User: The target is the tRNA threonylcarbamoyladenosine biosynthesis protein TsaB from Sphingobacterium.

Target sequence: MSNYILQIDTATEICSVSISADGVLIGEYAVQEVNVHASMLTVYIDRLLKELSLDYKDLSAVAVSKGPGSYTGLRIGVSTAKGLCYALDIPLLGINTLDSMFEGYATHFGLADDCLYVPMLDARRMEVYMAIFDSSRNSVKDTAAVIVDMDTFDAFPQKKIVLFGSGANKLGELLSDRKHIMIDDQYRHSSTYLSKIAFQRLQRKEIEDLVYFEPFYLKEFVATVSKKLI

Starting minibinder: RRKRRIRRLIRIMRRELFEFFELIEDDDEDDEEFEALLKAFEGDDDDDDDDDEEDVEAFLAFLKSSDANPELREFFKNLVKMLFKIIKDR

Predicted structure:
């Protein structure tokens, strides 16, 4: 009867799995530092199903945060999701990490009039992955890699700008004199924010090609000499 | 049908593993472990059940013997074990 969707998000520093029924969250596991505990992902999935009295065959789809995000983290989540979808013969749903961040922020904190909301992920140095949404949930700027400086948000002089996510925290000193910019450090990322988006995509049959699906790498991954020695 | 699904699962997992090896790949042509893995997975086109079991065992043996990142190795080992059990139980 219900469409059970397994939701996997390893695009940030967390390892988060959850299950929703018809887009409504019914269970969750999350831990910090996905790169240290990658092997536990399959254990959390198995435990979550058992605690909910579900079998793998009860799943209708797997949703995964497809990126942008950590290269290694994305491979962990995407590999798991592709494997499960193949083994169970169920659809794969790929969801933009910043879209789920905005959904989670809007749901937990609400949206104030005349504000812009900017989910951000760290992309090293002074770069972030970011998108911009308005208070009516419209996309103002699509997902991009951006080098943030003091003037980045001057295009919106009469709007309050709310930054959140892991990329926002490193900008505090740079943007400290900008009165229309607020960094909200209360946001906590979670795979549970995939729930509504995943169910809507499943209902619309917006599924991925299992063979060719790849993480959304916004920046080219450049292999360096250091990966040989690590 | 089950052996076809097992063989396809191994091909998917080889592709995912190959993506990880590109992260650590260099111009050194002496990576004997990687070449042995490729040979183990490029076996005959025979769809015999024994071949599928040998392919899985070869993949698991490679993961056990790999000098790659231990956490990623354990991740792939656990993933393959979970997926193999799902297919067998169907």
């Amino acid at each position: 009867m219900s469409n059970y969707i397994l939701q996997i998000d390893t695009a940030t520093e967390i390892c988060s799995v959850s299950i929703s029924a018809d887009g409504v969250l019914i269970g969750e596991y999350a831990v910090q530092e996905v790169n240290v505990h990658a092997s536990m992902l399959t254990v959390y999935i198995d435990r979550l199903l058992k605690e909910l009295s579900l079998d793998y065959k009860d799943l209708s789809a797997v949703a995964v945060s497809k990126g942008p995000g950590s290269y290694t983290g994305l491979r962990i989540g995407v590999s798991t999701a592709k494997g499960l979808c193949y083994a169970l013969d169920i659809p794969l749903l790929g969801i933009n990490t910043l879209d789920s961040m905005f959904e989670g922020y809007a749901t937990h904190f609400g949206l104030a009039d005349d504000c812009l909301y900017v989910p951000m992920l760290d992309a090293r140095r002074m770069e972030v992955y970011m998108a911009i949404f308005d208070s009516s949930r419209n996309s103002v700027k699509d997902t991009a890699a951006v080098i943030v400086d003091m003037d980045t948000f001057d295009a919106f002089p009469q709007k309050k700008i709310v930054l959140f996510g892991s990329g926002a925290n490193k900008l505090g000193e740079l943007l400290s004199d900008r009165k229309h910019i607020m960094i909200d450090d209360q946001y906590r990322h979670s795979s549970t924010y995939l729930s509504k988006i995943a169910f809507q995509r499943l209902q619309r049959k917006e599924i991925e090609d299992l063979v060719y699906f790849e993480p959304f790498y916004l920046k080219e991954f450049v292999a360096t000499v250091s990966k040989k020695l690590i | 049908r089950r052996k076809r699904r097992i063989r396809r699962l191994i091909r998917i997992m080889r592709r995912e593993l190959f993506e990880f090896f590109e992260l650590i790949e260099d111009d050194d042509e002496d990576d004997e472990e990687f070449e042995a893995l490729l040979k183990a997975f490029e076996g005959d086109d025979d769809d015999d059940d024994d071949d599928d079991e040998e392919d899985v065992e070869a993949f698991l043996a490679f993961l056990k013997s790999s000098d790659a990142n231990p956490e990623l190795r354990e991740f792939f080992k656990n993933l393959v074990k979970m997926l193999f059990k799902i297919i067998k139980d169907r």

All structures and binding outcomes here come from computation, and none from measurement. What happens with L72I+R90Q?

Reply: The binder's Leu72 rests against target Thr72 and Ile76, while its Arg90 touches target Leu88 and hydrogen-bonds to the Ala87 backbone. The mutant comes out ahead in the prediction and becomes the working design. Gln90 keeps that hydrogen bond, Ile72 makes no lasting contact, and binder Glu19 gains a salt bridge to target Arg75. The bridge may contribute, but neither substitution can be credited alone.

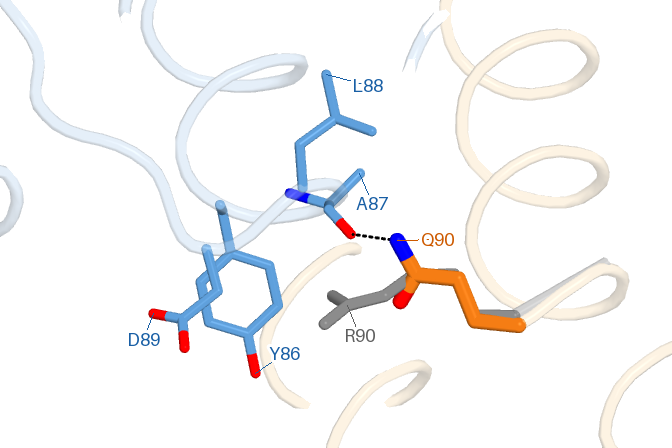
R90Q beside target Tyr86, Ala87, Leu88 and Asp89, with the old side chain in gray, the new one in orange and target residues in blue. These views use one predicted model apiece and draw its polar contacts as dashes; the discussion ignores those that don't recur across predictions.

User: What does F20T+L79E do to that working design?

Reply: Binder Phe20 lies against target Arg75 and Ile76, and Leu79, on the binder's fourth helix, against target Thr42, Ser79 and Thr80. The pair is expected to hurt. Thr20 only grazes Arg75, and Glu79 trades its packing for a hydrogen bond to Ser79, probably a poor exchange for the nonpolar contact lost.

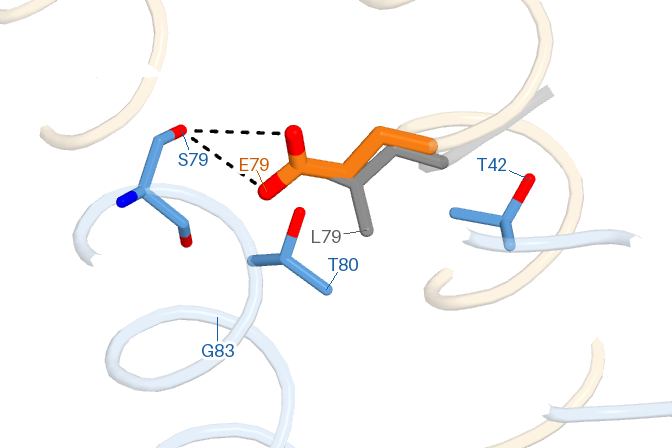
L79E with target Thr42, Ser79, Thr80 and Gly83.

User: And I12F+A40E+D89N?

Reply: Ile12, on the binder's first helix, touches target Tyr86; binder Ala40 and Asp89 have no steady target contact. The prediction puts this mutant behind. Phe12 reaches target Lys82 as well as Tyr86, but binder Glu16 and Glu19 lose packing against target Ser79 and Arg75, respectively. The ring may unsettle its neighbors.

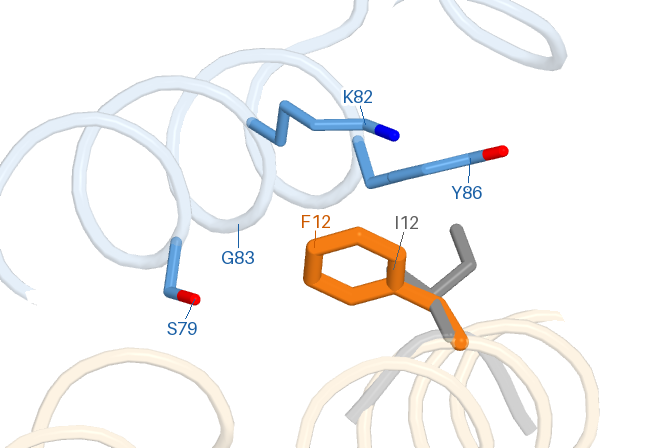
I12F with target Ser79, Lys82, Gly83 and Tyr86.

User: How does F75L+L83I fare?

Reply: Binder Phe75 covers target Ala38, Ile76 and Ser79, and binder Leu83 sits on target Gly83, Leu84 and Ala87. The mutant comes out far behind in the prediction. Leu75 and binder Leu79 both lose Ser79, while Ile83 keeps the same partners. Those modest changes hardly explain so large a drop, though exact side-chain shape may matter here.

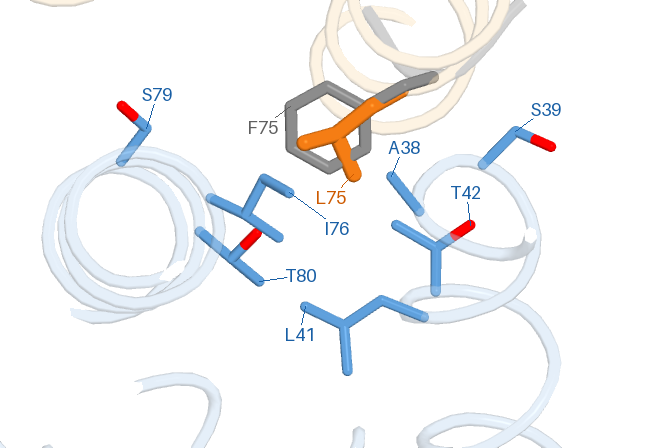
F75L among target Ala38, Ser39, Leu41, Thr42, Ile76, Ser79 and Thr80.

User: What about E74Y+M82R+I86M?

Reply: On the binder, Glu74 touches target Ser39, Met82 meets target Thr42, Tyr56 and Leu84, and Ile86 meets target Tyr56, Ala87 and Leu88. Together the substitutions are expected to hurt. Tyr74 stays on Ser39 and Met86 exchanges Leu88 for Leu84, while Arg82 abandons its packing for a salt bridge with target Asp46. Binder Glu71 also loses its hydrogen bonds to Ser39. An exposed salt bridge probably cannot repay these losses.

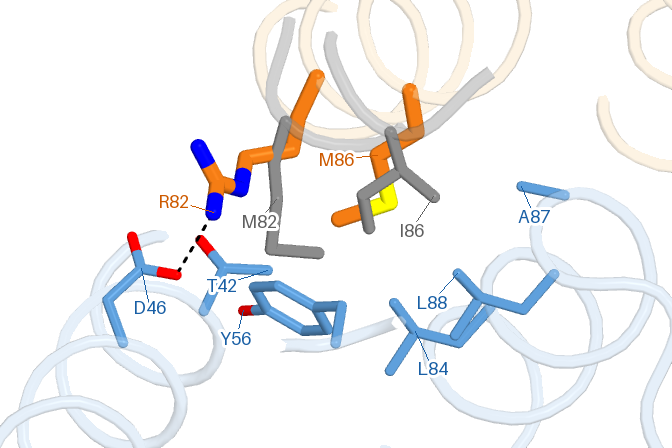
I86M and M82R with target Thr42, Asp46, Tyr56, Leu84, Ala87 and Leu88.

User: What comes of D28E+L83F?

Reply: Binder Asp28 has no lasting target contact, and binder Leu83 lies over target Gly83, Leu84 and Ala87. This mutant falls far behind in the prediction. Phe83 loses Ala87, and the salt bridge from binder Glu19 to target Arg75 disappears. Glycine leaves a shallow hollow on a helix, and a rigid ring may fit it less well than leucine.

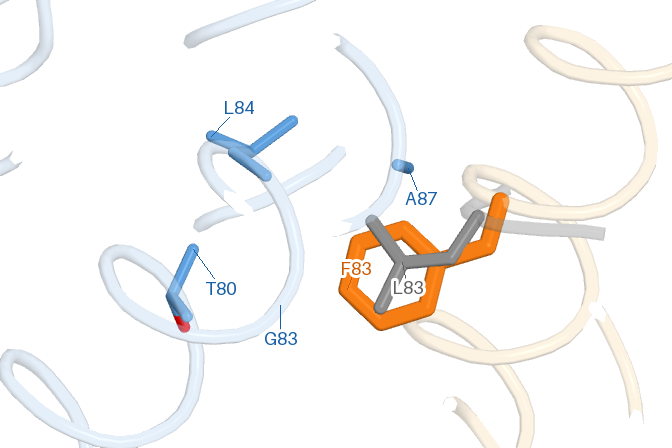
L83F with target Thr80, Gly83, Leu84 and Ala87.

User: And R5L+E16G?

Reply: Binder Arg5 hydrogen-bonds to the backbone of target Tyr86 and Ala87. Binder Glu16 bridges target Arg75 and Lys82 and hydrogen-bonds to Ser79. Replacing both is expected to hurt. Neither new residue holds a steady contact, and the binder shifts on the target, likely because its first helix loses polar anchors. Glycine also tends to destabilize helices.

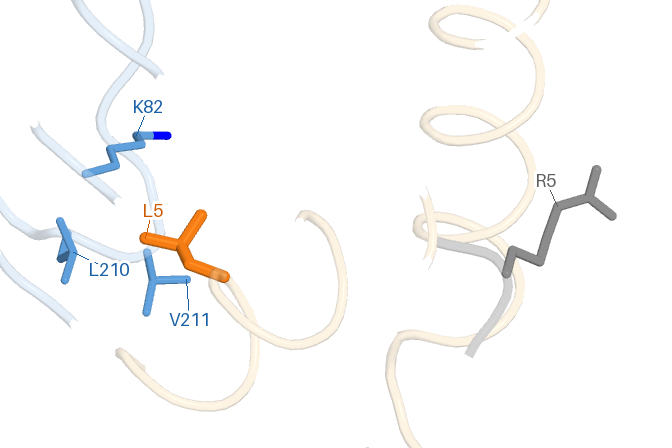
R5L, with the old binder laid onto the new pose, and target Lys82, Leu210 and Val211.

User: Where does I12Y+F20M+A36E land?

Reply: Binder Ile12 touches target Tyr86, binder Phe20 touches target Arg75 and Ile76, and binder Ala36 has no steady partner. The mutant comes out behind in the prediction. Tyr12 adds contact with target Lys82, but Met20 loses Ile76 and binder Glu16 loses its bridge to Arg75. As with Phe12, an aromatic ring may disturb the nearby glutamates.

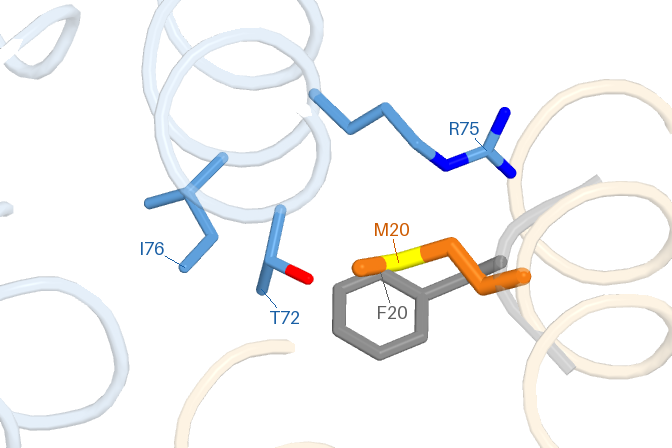
F20M with target Thr72, Arg75 and Ile76.

User: What happens with F20V+L79H+I87F?

Reply: Binder Phe20 contacts target Arg75 and Ile76, binder Leu79 contacts target Thr42, Ser79 and Thr80, and binder Ile87 contacts target Ala87. This combination is expected to hurt badly. The prediction finds no reliable placement for the binder, so new contacts cannot be read. Reshaping several packing residues at once may spoil the fit, but the blame cannot be divided.

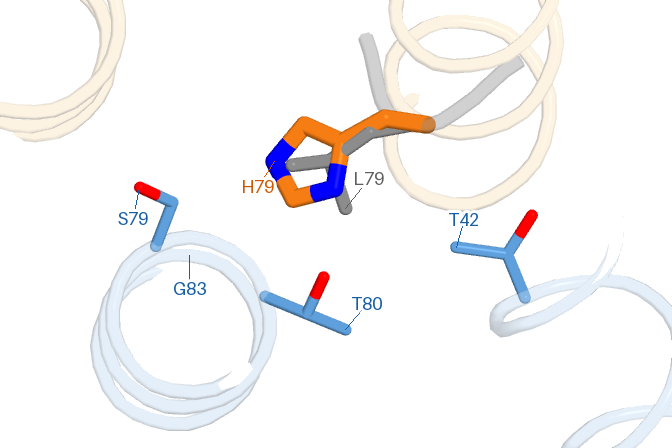
L79H with target Thr42, Ser79, Thr80 and Gly83.

User: How about L9F+E19L?

Reply: Binder Leu9 leans on target Tyr86, and binder Glu19 both touches and ion-pairs with target Arg75. In the prediction, the mutant comes out behind. Both replacements still touch those partners, but Leu19 cannot form the salt bridge, a plausible source of the cost.

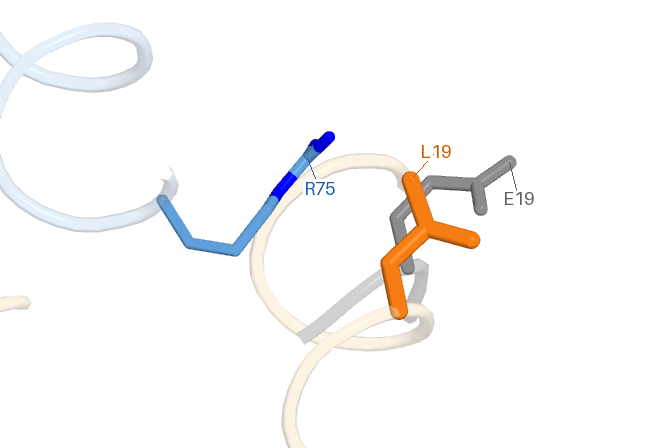
E19L with target Arg75.

User: And I12V+E71L+E74V?

Reply: Binder Ile12 touches target Tyr86 and binder Glu74 touches target Ser39. Binder Glu71 lies against target Val36 and hydrogen-bonds to Ala38 and Ser39. The mutant comes out about level in the prediction, and the working design stays. Both valines keep their partners, while Leu71 merely brushes target Asn35. The hydrogen bonds of Glu71 may be dispensable, perhaps because water can replace them.

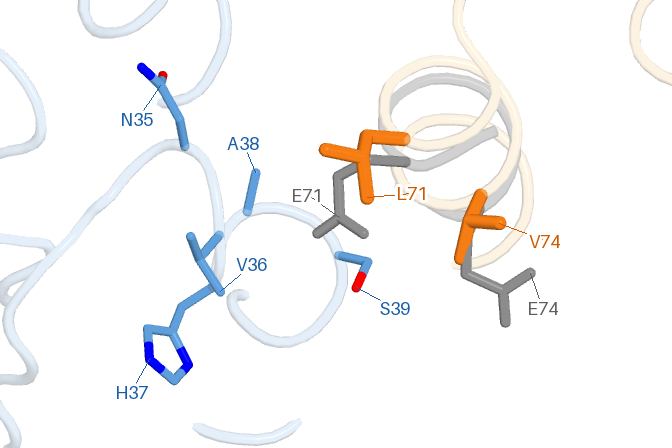
E71L and E74V with target Asn35, Val36, His37, Ala38 and Ser39.

User: What does E16M+F76Y do?

Reply: Binder Glu16 pairs with target Arg75, Lys82 and Ser79, while binder Phe76 only just reaches Ser79. The change is expected to hurt. Tyr76 gains a hydrogen bond to Ser79, and Met16 lies against Ser79 and Lys82, but its salt bridges are gone. Packing alone apparently does not replace a negative charge between these basic residues.

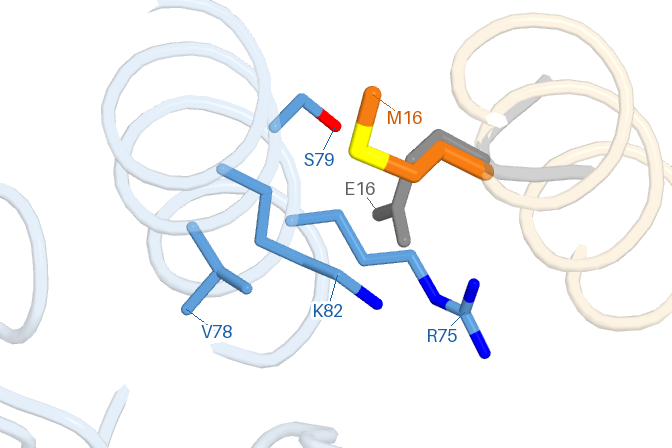
E16M with target Arg75, Val78, Ser79 and Lys82.

User: What about R5N+E16Q+L83Y?

Reply: Binder Arg5 bonds to the target backbone at Tyr86 and Ala87, binder Glu16 bridges target Arg75 and Lys82, and binder Leu83 covers target Gly83, Leu84 and Ala87. The prediction leaves this mutant far behind. The binder moves, Asn5 loses contact, and Tyr83 scarcely meets Gly83. Gln16 keeps a hydrogen bond to target Ser79 but no salt bridges. Both contacting helices probably lose their footing.

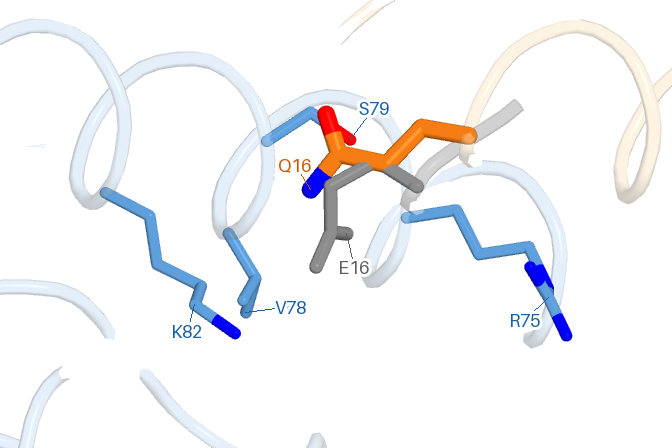
E16Q with target Arg75, Val78, Ser79 and Lys82.

User: How does E57D+A68L+M82L fare?

Reply: Binder Glu57 and Ala68 have no steady target contacts, and binder Met82 meets target Thr42, Tyr56 and Leu84. These substitutions are expected to help, and all are carried into the working design. Leu82 keeps Thr42 and Tyr56 but loses Leu84, while the other two still make no lasting contact, so contacts do not explain the gain. Leucine is less flexible than methionine and may cost less to hold in place, though its effect is not isolated.

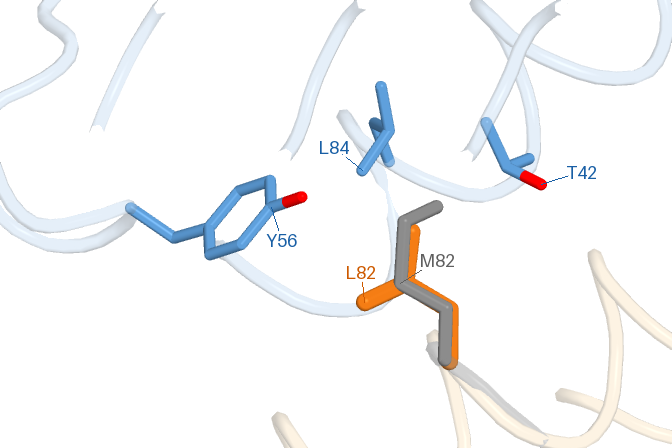
M82L with target Thr42, Tyr56 and Leu84.

User: And E16V+D31L+L83Q on that working design?

Reply: Binder Glu16 still bridges target Arg75 and Lys82, binder Asp31 has no steady partner, and binder Leu83 rests on target Gly83, Leu84 and Ala87. The mutant is expected to hurt substantially. Val16 touches only target Ser79, and Gln83 hydrogen-bonds to the Gly83 backbone but loses Leu84. That bond likely cannot offset the missing charge and poorer nonpolar fit.

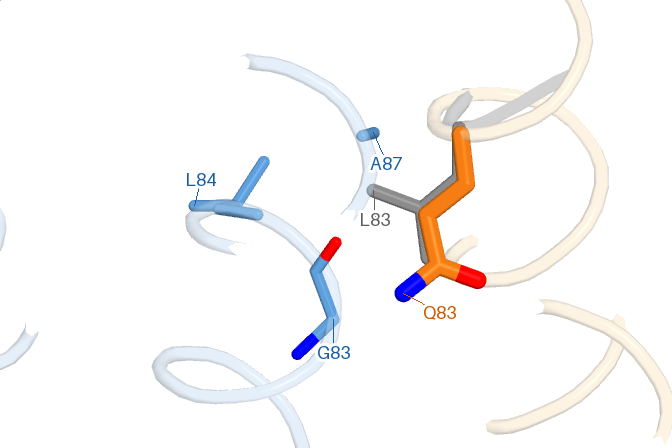
L83Q with target Gly83, Leu84 and Ala87.

User: Which design is best overall, and what does this target want?

Reply: The best carries L72I+R90Q and E57D+A68L+M82L. It comes out far ahead of the start in the prediction, with a confidently modelled interface.

Final sequence: RRKRRIRRLIRIMRRELFEFFELIEDDDEDDEEFEALLKAFEGDDDDDDDDDEEDVDAFLAFLKSSDLNPEIREFFKNLVKLLFKIIKDQ

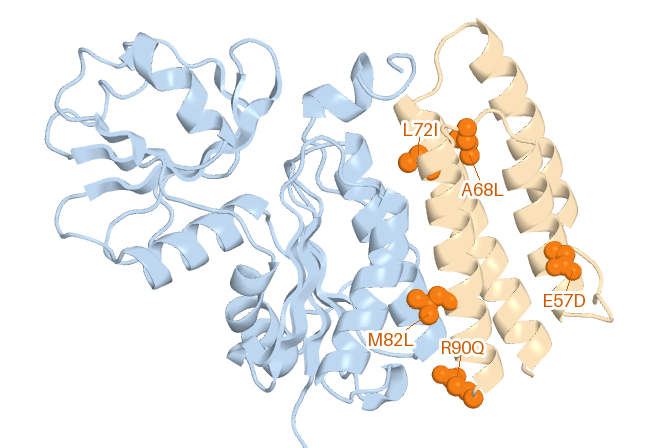
The whole final complex, with the target in pale blue, the binder in pale orange and side chains that differ from the start as orange spheres.

The predictions favor a nonpolar face on the binder's fourth helix, made of Phe75, Leu79, Leu82, Leu83, Ile86 and Ile87, covering the target from Ala38 and Ile76 across Thr42 and Tyr56 to Ala87 and Leu88. Leucine looks especially suited to binder position 83, over target Gly83: mutants with isoleucine, phenylalanine, tyrosine or glutamine there all fall far behind, although each carries other substitutions too.

On the binder's first helix, they favor Glu16 between target Arg75 and Lys82, with Glu19 and the aromatic Phe20 also against Arg75. Near target Tyr86, they favor Arg5 for backbone hydrogen bonds and aliphatic side chains at binder positions 9 and 12. Binder positions 71 and 74 appear more tolerant.

The predictions argue against removing the charge at binder positions 16 and 19, adding rings at 12, shrinking the rings at 20 and 75, or trading nonpolar packing at 79, 82 and 83 for a polar contact.